Side-chain replacements in a nanobody designed against tropinesterase

The target was tropinesterase, an enzyme that hydrolyses tropane esters such as atropine. The site addressed by the nanobody was a patch of loops and adjoining helices, where aromatic and aliphatic side chains lay beside acidic ones.

Target sequence: MPTPMIHFMREFFMVGGRKLSYLDFGGPGEPLLALHGHYNEASAFAPLAGALAPRWRVIALDQRGHGESDRAPGYERDDYVADVLALHRHLGVGPVPVLGHSLGGVNAYQFAARHPDEVSGLIVEDIGAVVDCDWSFTTRLPRTAPSRGALSRALGAAAPYLECSFRQSDRGWGFSFGIEDTVASQKALCGDHWDDWTALSCPALLVRGTRSDELTAGHARDMVARGGRRTRLVELPAGHVVHHDAPERFAAEVMAFLSGP

Starting nanobody: EVQLVESGGGLVQPGGSLRLSCAASGFIFSWRSMSWVRQAPGKGLEWIGRIDSEGTTDYNPSLKSLVTISRDNSKNTLYLQMNSLRAEDTATYYCAREYEIFGRTFDIWGQGTTVTVSS

The predicted pose of the binder on its target:
Amino acid sequence: MPTPMIHFMREFFMVGGRKLSYLDFGGPGEPLLALHGHYNEASAFAPLAGALAPRWRVIALDQRGHGESDRAPGYERDDYVADVLALHRHLGVGPVPVLGHSLGGVNAYQFAARHPDEVSGLIVEDIGAVVDCDWSFTTRLPRTAPSRGALSRALGAAAPYLECSFRQSDRGWGFSFGIEDTVASQKALCGDHWDDWTALSCPALLVRGTRSDELTAGHARDMVARGGRRTRLVELPAGHVVHHDAPERFAAEVMAFLSGP
Amino acid sequence: EVQLVESGGGLVQPGGSLRLSCAASGFIFSWRSMSWVRQAPGKGLEWIGRIDSEGTTDYNPSLKSLVTISRDNSKNTLYLQMNSLRAEDTATYYCAREYEIFGRTFDIWGQGTTVTVSS
């Protein structure tokens, strides 16, 4: 069978004079908020949205400076958490599950820690309670290329993970995000976030890619131990972007978590 | 400041053995997969092998019988043991930190240490 067509509606809302975009994948199911990582965008969750339908209605945010959302002067921890809260308020929903990958994972558990009445369950994809990865090396990425193919070739093995963010302009092919903005964003993300992690009161699923260095097996076990009985760990044969590398198994584990007591 | 500093290179006779070291600083060494890569004079880069955060190794099949990669996380040090060295093993040897967020790549490299295998 061919890949199912995944329908969505792009919607917008205002946060402090800035326009943010999200994708509503629709359907009759209960809402679930999805937060992407750096260099990605809401559309990366389309396969997950298809797999969770019709029981869950995925609503995926284009976070500040990504996808179709406006860039911002700041990319601090409080900025990202405020954006998630603003989306939650805009939707007018009750407590919902929140899923986040990497940057989005920290945003998700910080949101859940600071606004526990708004989050019914948490899924954290391949990021730890301590983040130790400076992204200054990414300034070596090409800003533009004369064609989509040339951009893809210049990125090599990275290209499949960034293709959702490719954009055409009068100057050729480039990205929907700003590289310097993401370096600043990652710098602010680095550090110890144990206080937020240990403050969680909702059920949590931690998903680790077994080939990833972004969340080691040891650190993942520490997060489970400190998260208590409500925290579960699943390890999948994937790199950092588990939902890209193992999409069917990722979706199955998410569905199983959401279906539990 | 993230740094990788290789040492232990030098002149060695054919058939000899040599152990290279890579001292790491400025990051959580025990969390990162690391690689050794070499470049012979006038040639491109050749990947030698890697070791992950759990100590699991993977080697270039053409070099597998000649090399052993190990790490000592308490000393933030990566090692490359080379045996039965040949003239064709003359190269600059680099350690590199792996970055597996968008496919495998190397984000930080050392300056390299030169090994010369000569009679």
């Amino acid at each position: 069978m061919p890949t199912p067509m995944i329908h969505f509606m792009r919607e917008f809302f205002m946060v402090g004079g800035r326009k943010l975009s999200y994708l509503d994948f629709g359907g009759p199911g209960e809402p679930l908020l999805a937060l992407h990582g750096h260099y990605n965008e809401a559309s990366a969750f389309a396969p997950l949205a298809g797999a969770l339908a019709p029981r869950w209605r995925v609503i995926a945010l284009d976070q500040r400076g990504h996808g179709e959302s406006d860039r911002a002067p700041g990319y601090e921890r409080d900025d990202y958490v405020a954006d998630v809260l603003a989306l939650h308020r805009h939707l007018g929903v009750g407590p919902v599950p929140v899923l986040g990958h990497s940057l989005g994972g920290v945003n998700a558990y910080q949101f859940a820690a600071r606004h526990p009445d708004e989050v019914s369950g948490l899924i954290v994809e391949d990021i730890g309670a301590v983040v130790d990865c400076d992204w200054s090396f990414t300034t070596r990425l090409p800003r533009t290329a004369p064609s989509r193919g040339a951009l893809s070739r210049a990125l090599g093995a990275a290209a499949p993970y960034l293709e959702c963010s490719f954009r055409q302009s009068d100057r050729g092919w480039g990205f929907s995000f700003g590289i310097e903005d993401t370096v600043a964003s990652q710098k602010a993300l680095c550090g110890d976030h144990w206080d937020d992690w240990t403050a969680l009161s909702c059920p949590a699923l931690l998903v680790r890619g077994t080939r990833s260095d972004e969340l080691t097996a040891g650190h993942a076990r520490d997060m489970v131990a400190r998260g208590g009985r409500r925290t579960r760990l699943v390890e999948l044969p994937a790199g950092h972007v588990v939902h890209h590398d193992a999409p069917e198994r990722f979706a199955a584990e998410v569905m199983a978590f959401l279906s539990g007591p | 400041e993230v740094q990788l500093v290789e040492s232990g290179g030098g002149l060695v006779q054919p058939g000899g053995s040599l152990r290279l070291s890579c001292a790491a600083s400025g990051f959580i060494f025990s969390w990162r997969s690391m690689s050794w890569v070499r470049q012979a004079p006038g040639k491109g880069l050749e990947w030698i092998g890697r070791i992950d955060s759990e100590g699991t190794t993977d080697y270039n099949p053409s070099l597998k019988s000649l090399v052993t990669i190990s790490r000592d996380n308490s000393k933030n040090t990566l090692y490359l043991q080379m045996n039965s060295l040949r003239a064709e093993d003359t190269a600059t040897y680099y350690c590199a930190r792996e970055y597996e967020i968008f496919g495998r790549t190397f984000d930080i490299w050392g300056q390299g240490t030169t090994v010369t295998v000569s009679s």

All structures and outcomes described here came from computation, and none from measurement. Residues are numbered sequentially along each chain, not by an antibody scheme.

In the starting model, the binder relied on two of its complementarity-determining regions (CDRs). In CDR1, I28 met target D132, W31 lay against target V130, T216 and H219, and S33 hydrogen-bonded to target D213. In CDR3, Y99, I101 and F102 gathered around target W135, while E100 reached the backbone of target H240. Each trial made a replacement in the best design so far, the incumbent, and was judged against it.

Trial 1, I101M, was predicted to preserve affinity. The isoleucine in CDR3 had rested against target W135, E214 and H240. Methionine kept W135 and H240 but not E214, and the neighbouring binder residue E100 lost its target contacts, including an unfavourable approach to D245. A flexible hydrophobic side chain seemed tolerable here without offering an advantage, so the incumbent kept I101.

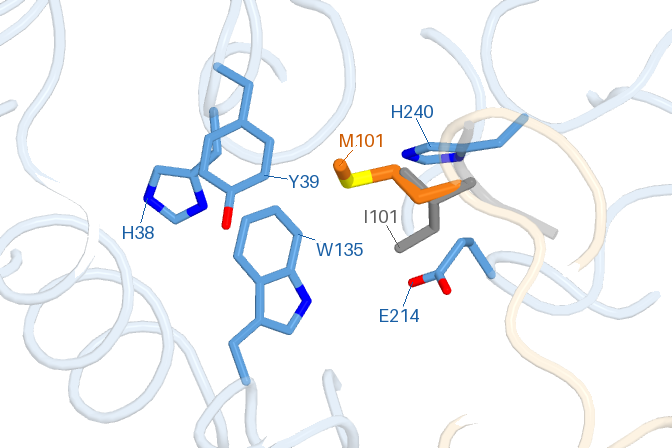
I101M beside target W135, E214 and H240, with the old side chain in gray, the new one in orange and target residues in blue. Dashes in these pictures mark polar contacts in a single prediction; the text counts only contacts that most of the models share.

Trial 2 examined E100T, and modelled binding was essentially unaffected. Glutamate had touched target G239 and hydrogen-bonded to the backbone of H240, but it also put a negative charge near target D245. Threonine exchanged all of this for a hydrogen bond to the backbone of target D213. The gains and losses may have cancelled, and the starting design remained the incumbent.

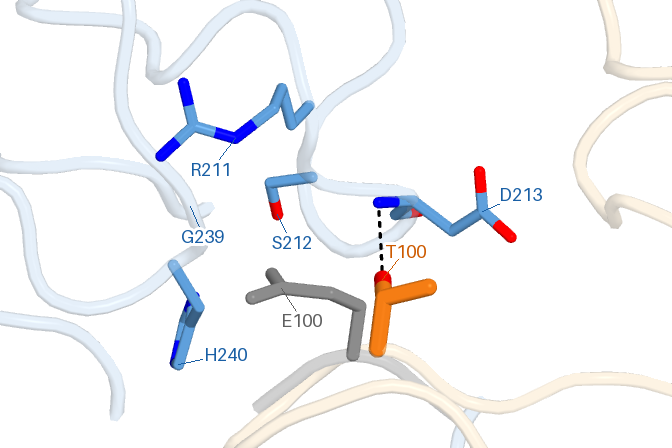
E100T with target D213, G239 and H240.

Put simply, Y99N in trial 3 made the binder stick more tightly in the prediction. The CDR3 tyrosine had contacted target C133, W135 and F137, with a hydrogen bond to W135, whereas asparagine retained only F137. The contacts alone did not explain the gain, although a smaller side chain may have let the loop settle more comfortably. Y99N was carried forward.

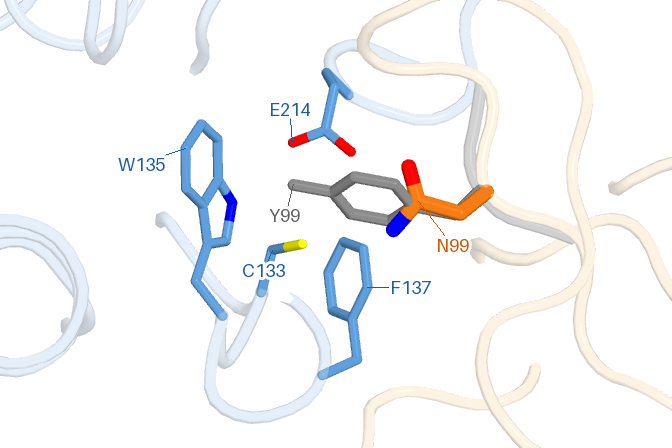
Y99N with target C133, W135 and F137.

In trial 4, W31F left the binder with about the same expected affinity. In the incumbent, this CDR1 tryptophan covered target V130, D132, T216 and H219, and phenylalanine kept all but D132. Elsewhere, binder S53 and E54 reached target T216 and A217, and binder E100 bonded to the backbone of target D213. Against that, binder I101 lost target E214 and H240, and binder D107 lost target F137. The trade appeared even, and the incumbent kept W31.

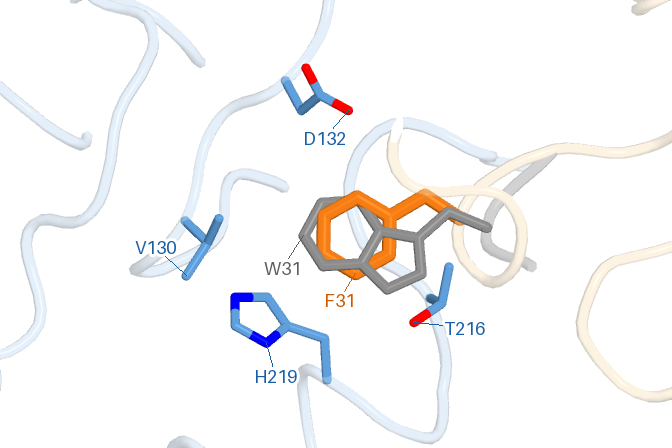
W31F with target V130, D132, T216 and H219.

Trial 5, E54L, was predicted to lower affinity sharply. This CDR2 glutamate had only grazed target A217, yet the leucine variant could not be placed reliably on the target. So slight a contact did not account for the loss. The position may have needed a polar or negatively charged group at the edge of the interface, and E54 was retained.

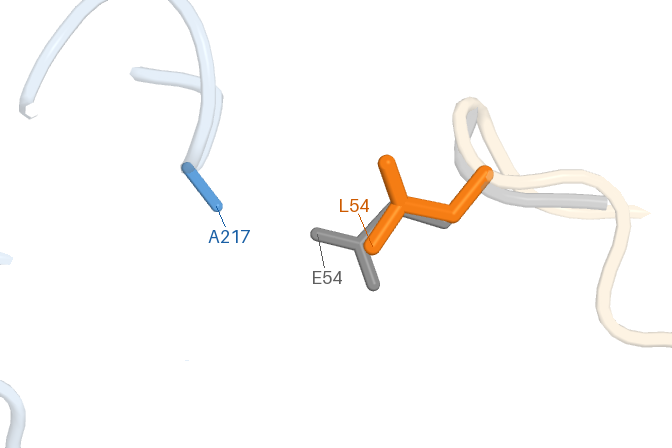
E54L near target A217, with the variant laid onto the earlier design's pose.

Trial 6 examined F102A, which greatly diminished computed binding. The CDR3 phenylalanine had nestled among target Y39, W135, A158, Y161 and L162, a largely hydrophobic cluster well suited to an aromatic ring. With alanine, no dependable binding arrangement emerged. A lone methyl group presumably left most of that space unfilled, and the replacement was dropped.

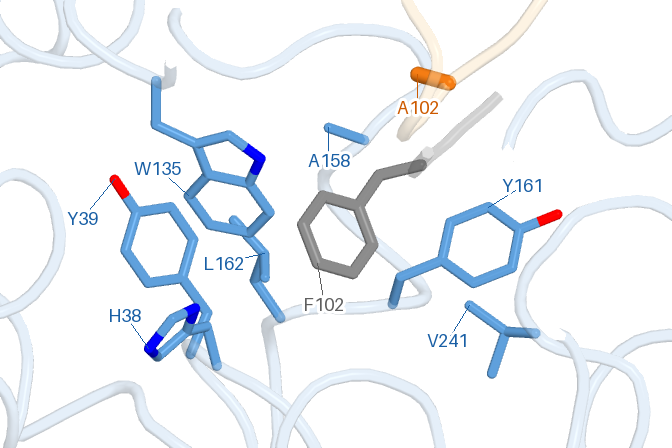
F102A laid onto the earlier design's pose, among target Y39, W135, A158, Y161 and L162.

In plain terms, W31S in trial 7 made the modelled binder stick far less tightly. Tryptophan had spread across target V130, D132, T216 and H219, while the serine variant had no well-defined position on the target. Since phenylalanine had been tolerated, the likely requirement was a broad nonpolar face, which a small polar side chain could not supply. The incumbent stood.

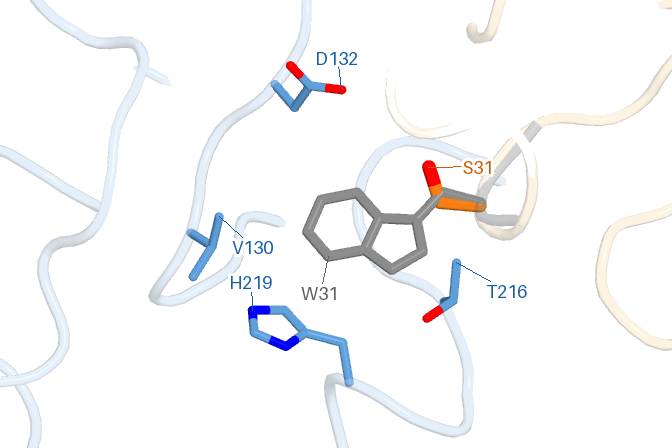
W31S laid onto the earlier design's pose, beside target V130, D132, T216 and H219.

In trial 8, I101R left the binder with much weaker predicted binding. Arginine kept isoleucine's contacts with target W135, E214 and H240, and added a salt bridge to E214 and a hydrogen bond to the target's S102. These looked favourable and did not explain the result. One possibility was that stripping water from a bulky charged group cost more than the new bonds repaid, which would fit the tolerance of uncharged methionine. I101 stayed.

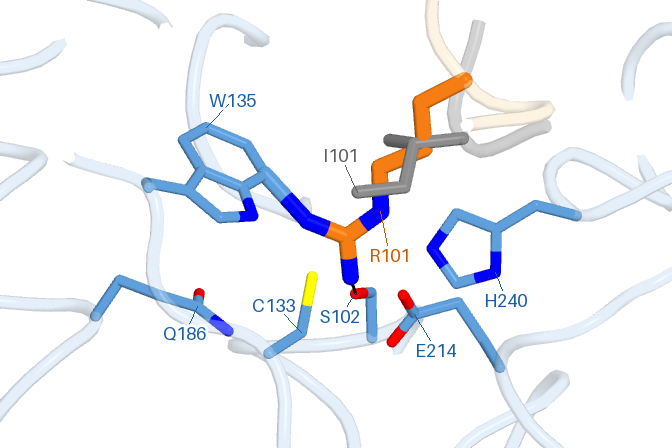
I101R with target S102, W135, E214 and H240.

Trial 9, F102V, was computed to be strongly affinity-lowering. Where phenylalanine had engaged target Y39, W135, A158, Y161 and L162, valine gave no trustworthy model of the complex. Taken with the alanine result, this suggested that being hydrophobic was insufficient, and that the ring's reach or flat shape mattered. F102 was kept.

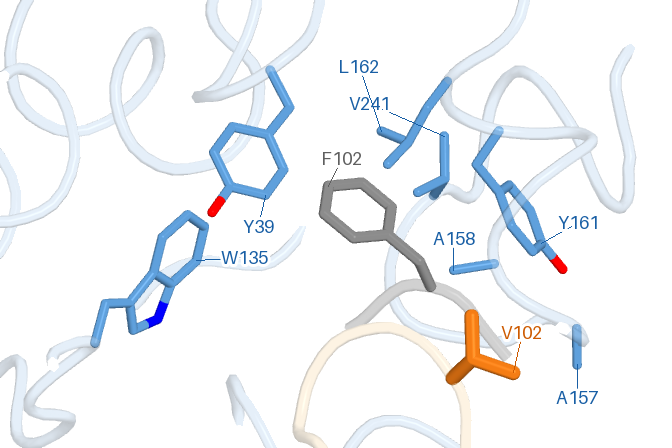
F102V with target Y39, W135, A158, Y161 and L162.

Trial 10 examined E100T on the incumbent carrying Y99N, and predicted binding was enhanced. As before, threonine gave up target G239 and H240, removed the like charge near target D245 and hydrogen-bonded to the backbone of target D213. A short neutral side chain plausibly suited these acidic surroundings. The contacts did not show why the same exchange had been neutral in trial 2, but the backgrounds differed only at binder position 99, so its value appeared to depend on that neighbour. E100T joined Y99N in the incumbent.

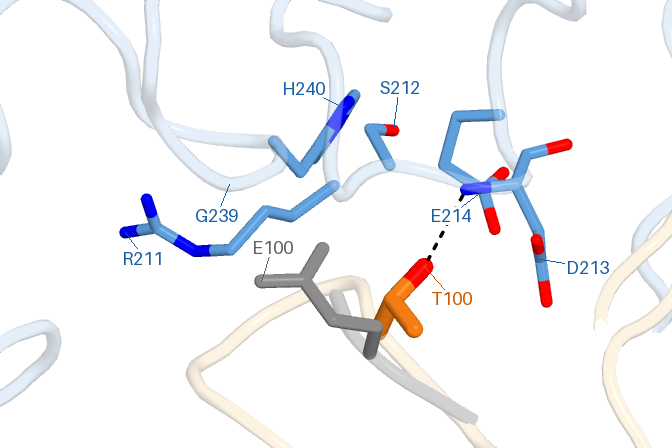
E100T with target D213, E214, G239 and H240.

Put simply, R104S in trial 11 was expected to make the binder stick much as before. Neither arginine nor serine made a persistent target contact from this CDR3 position, which was probably why a considerable change in size and charge mattered so little. The incumbent kept R104.

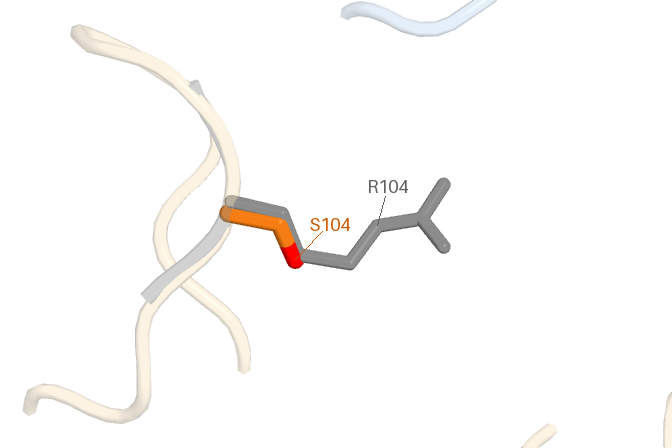
R104S, with no target residue close enough to be drawn.

In trial 12, W31F, now alongside Y99N+E100T, left the binder holding the target more tightly in the model. Phenylalanine again kept target V130, T216 and H219 and released D132. In CDR2, S53 gained target T216, while E54 gained target A217 and a hydrogen bond to the backbone of G218. Binder I101 lost target H240, and binder D107 lost target F137 and R140. The smaller ring may have let CDR2 approach the target helix, and the G218 bond, which was not among the gains in trial 4, may have tipped the balance. W31F was carried forward.

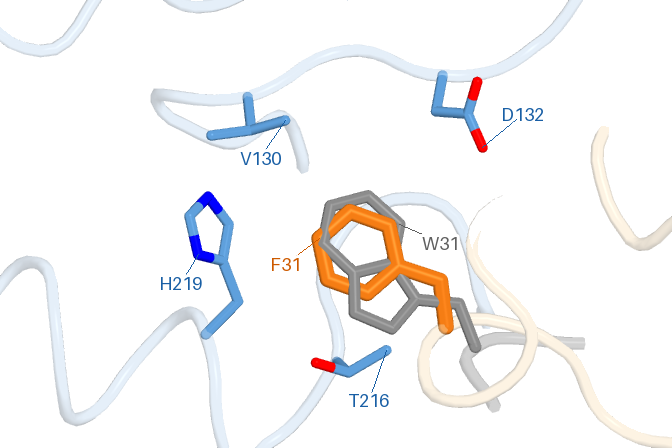
W31F beside target V130, D132, T216 and H219.

Trial 13, G103I, was predicted to reduce affinity greatly. The CDR3 glycine had only brushed target Y161, and isoleucine found no lasting contact, but the binder shifted on the target. Binder T100 picked up target C133 and E214, and binder E54 bonded to the backbone of target A217. However, E54 lost its bond to target G218 and a salt bridge with R221, and binder S53 lost target T216. Glycine may have permitted a loop shape that a branched side chain could not adopt, and it was retained.

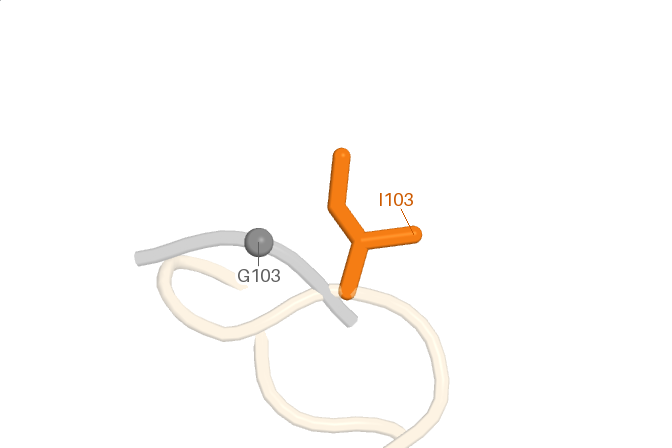
G103I, with the old binder laid onto the new pose and no target residue close enough to be drawn.

Trial 14 examined S33M, and modelled binding was severely diminished. Serine had hydrogen-bonded to target D213 through both its backbone and its side chain, and methionine kept only the backbone bond. Binder E98 no longer sat close to the like charge of target D213, but that evidently did not compensate. A small hydroxyl group probably suited the carboxylate much better than a long nonpolar chain did. S33 stayed.

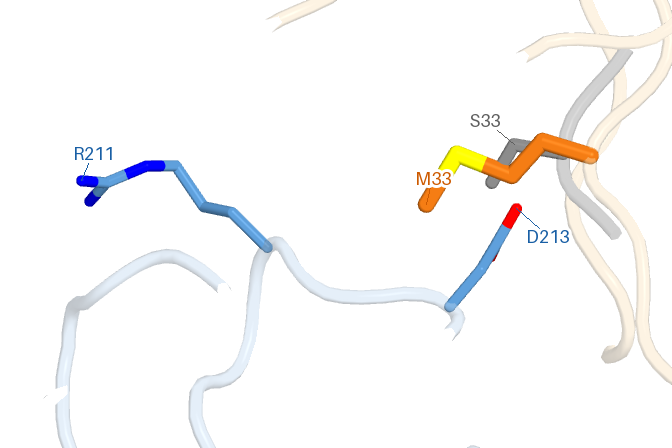
S33M with target R211 and D213.

In short, F31Q in trial 15 made the binder stick less tightly in the prediction. The ring's packing against target V130, T216 and H219 gave way to glancing contact with D132 and D213. Binder I28 lost target D132, and binder S53 lost target T216. New contacts formed, including a salt bridge from binder R32 to target D134, but apparently could not substitute for a flat nonpolar face. The incumbent was unchanged.

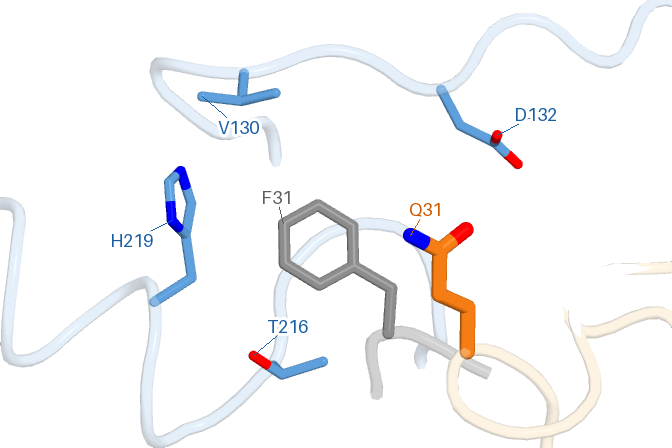
F31Q with target V130, D132, T216 and H219.

In trial 16, F31Y left the binder with far lower expected affinity. Tyrosine kept target T216 but lost V130 and H219, although binder I101 regained target H240. Size alone was an unlikely cause, since the larger tryptophan had fitted. More plausibly, the hydroxyl at the ring's tip was poorly accommodated and displaced the ring. F31 was kept.

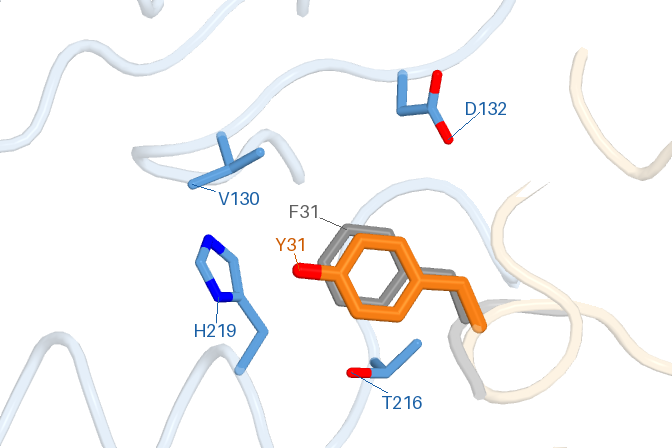
F31Y with target V130, D132, T216 and H219.

The best design overall was W31F+Y99N+E100T. It was predicted to bind far better than the starting nanobody, and its interface was modelled with confidence.

Final nanobody: EVQLVESGGGLVQPGGSLRLSCAASGFIFSFRSMSWVRQAPGKGLEWIGRIDSEGTTDYNPSLKSLVTISRDNSKNTLYLQMNSLRAEDTATYYCARENTIFGRTFDIWGQGTTVTVSS

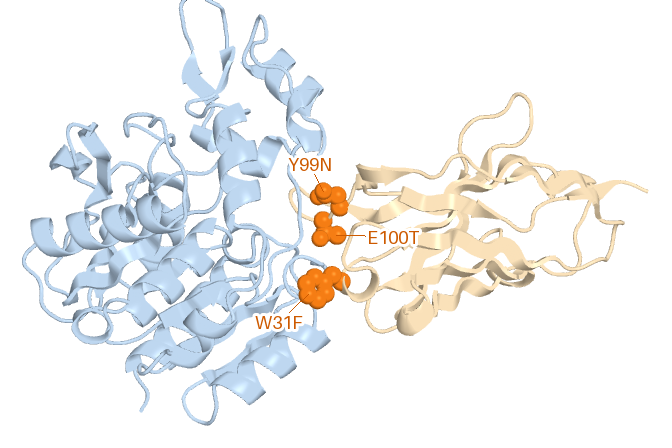
The whole final complex, with the target in pale blue, the binder in pale orange and the side chains of W31F+Y99N+E100T as orange spheres.

Taken together, the predictions favored a binder anchored by two aromatic side chains: F102 in the cluster around target Y39, W135 and L162, and F31 against target V130, T216 and H219. They also favored an uncharged hydrophobic residue at binder position 101, a small hydrogen-bond donor at 33 facing target D213, and glutamate at 54 beside target G218 and R221. Compact neutral polar residues suited binder positions 99 and 100, although T100 helped only once N99 was present, and F31 only once T100 had joined it. Position 104 tolerated serine. The changes to avoid, by these predictions, were shrinking F102, putting serine, glutamine or tyrosine at 31, introducing arginine at 101, and placing bulky nonpolar side chains at 33, 54 or 103.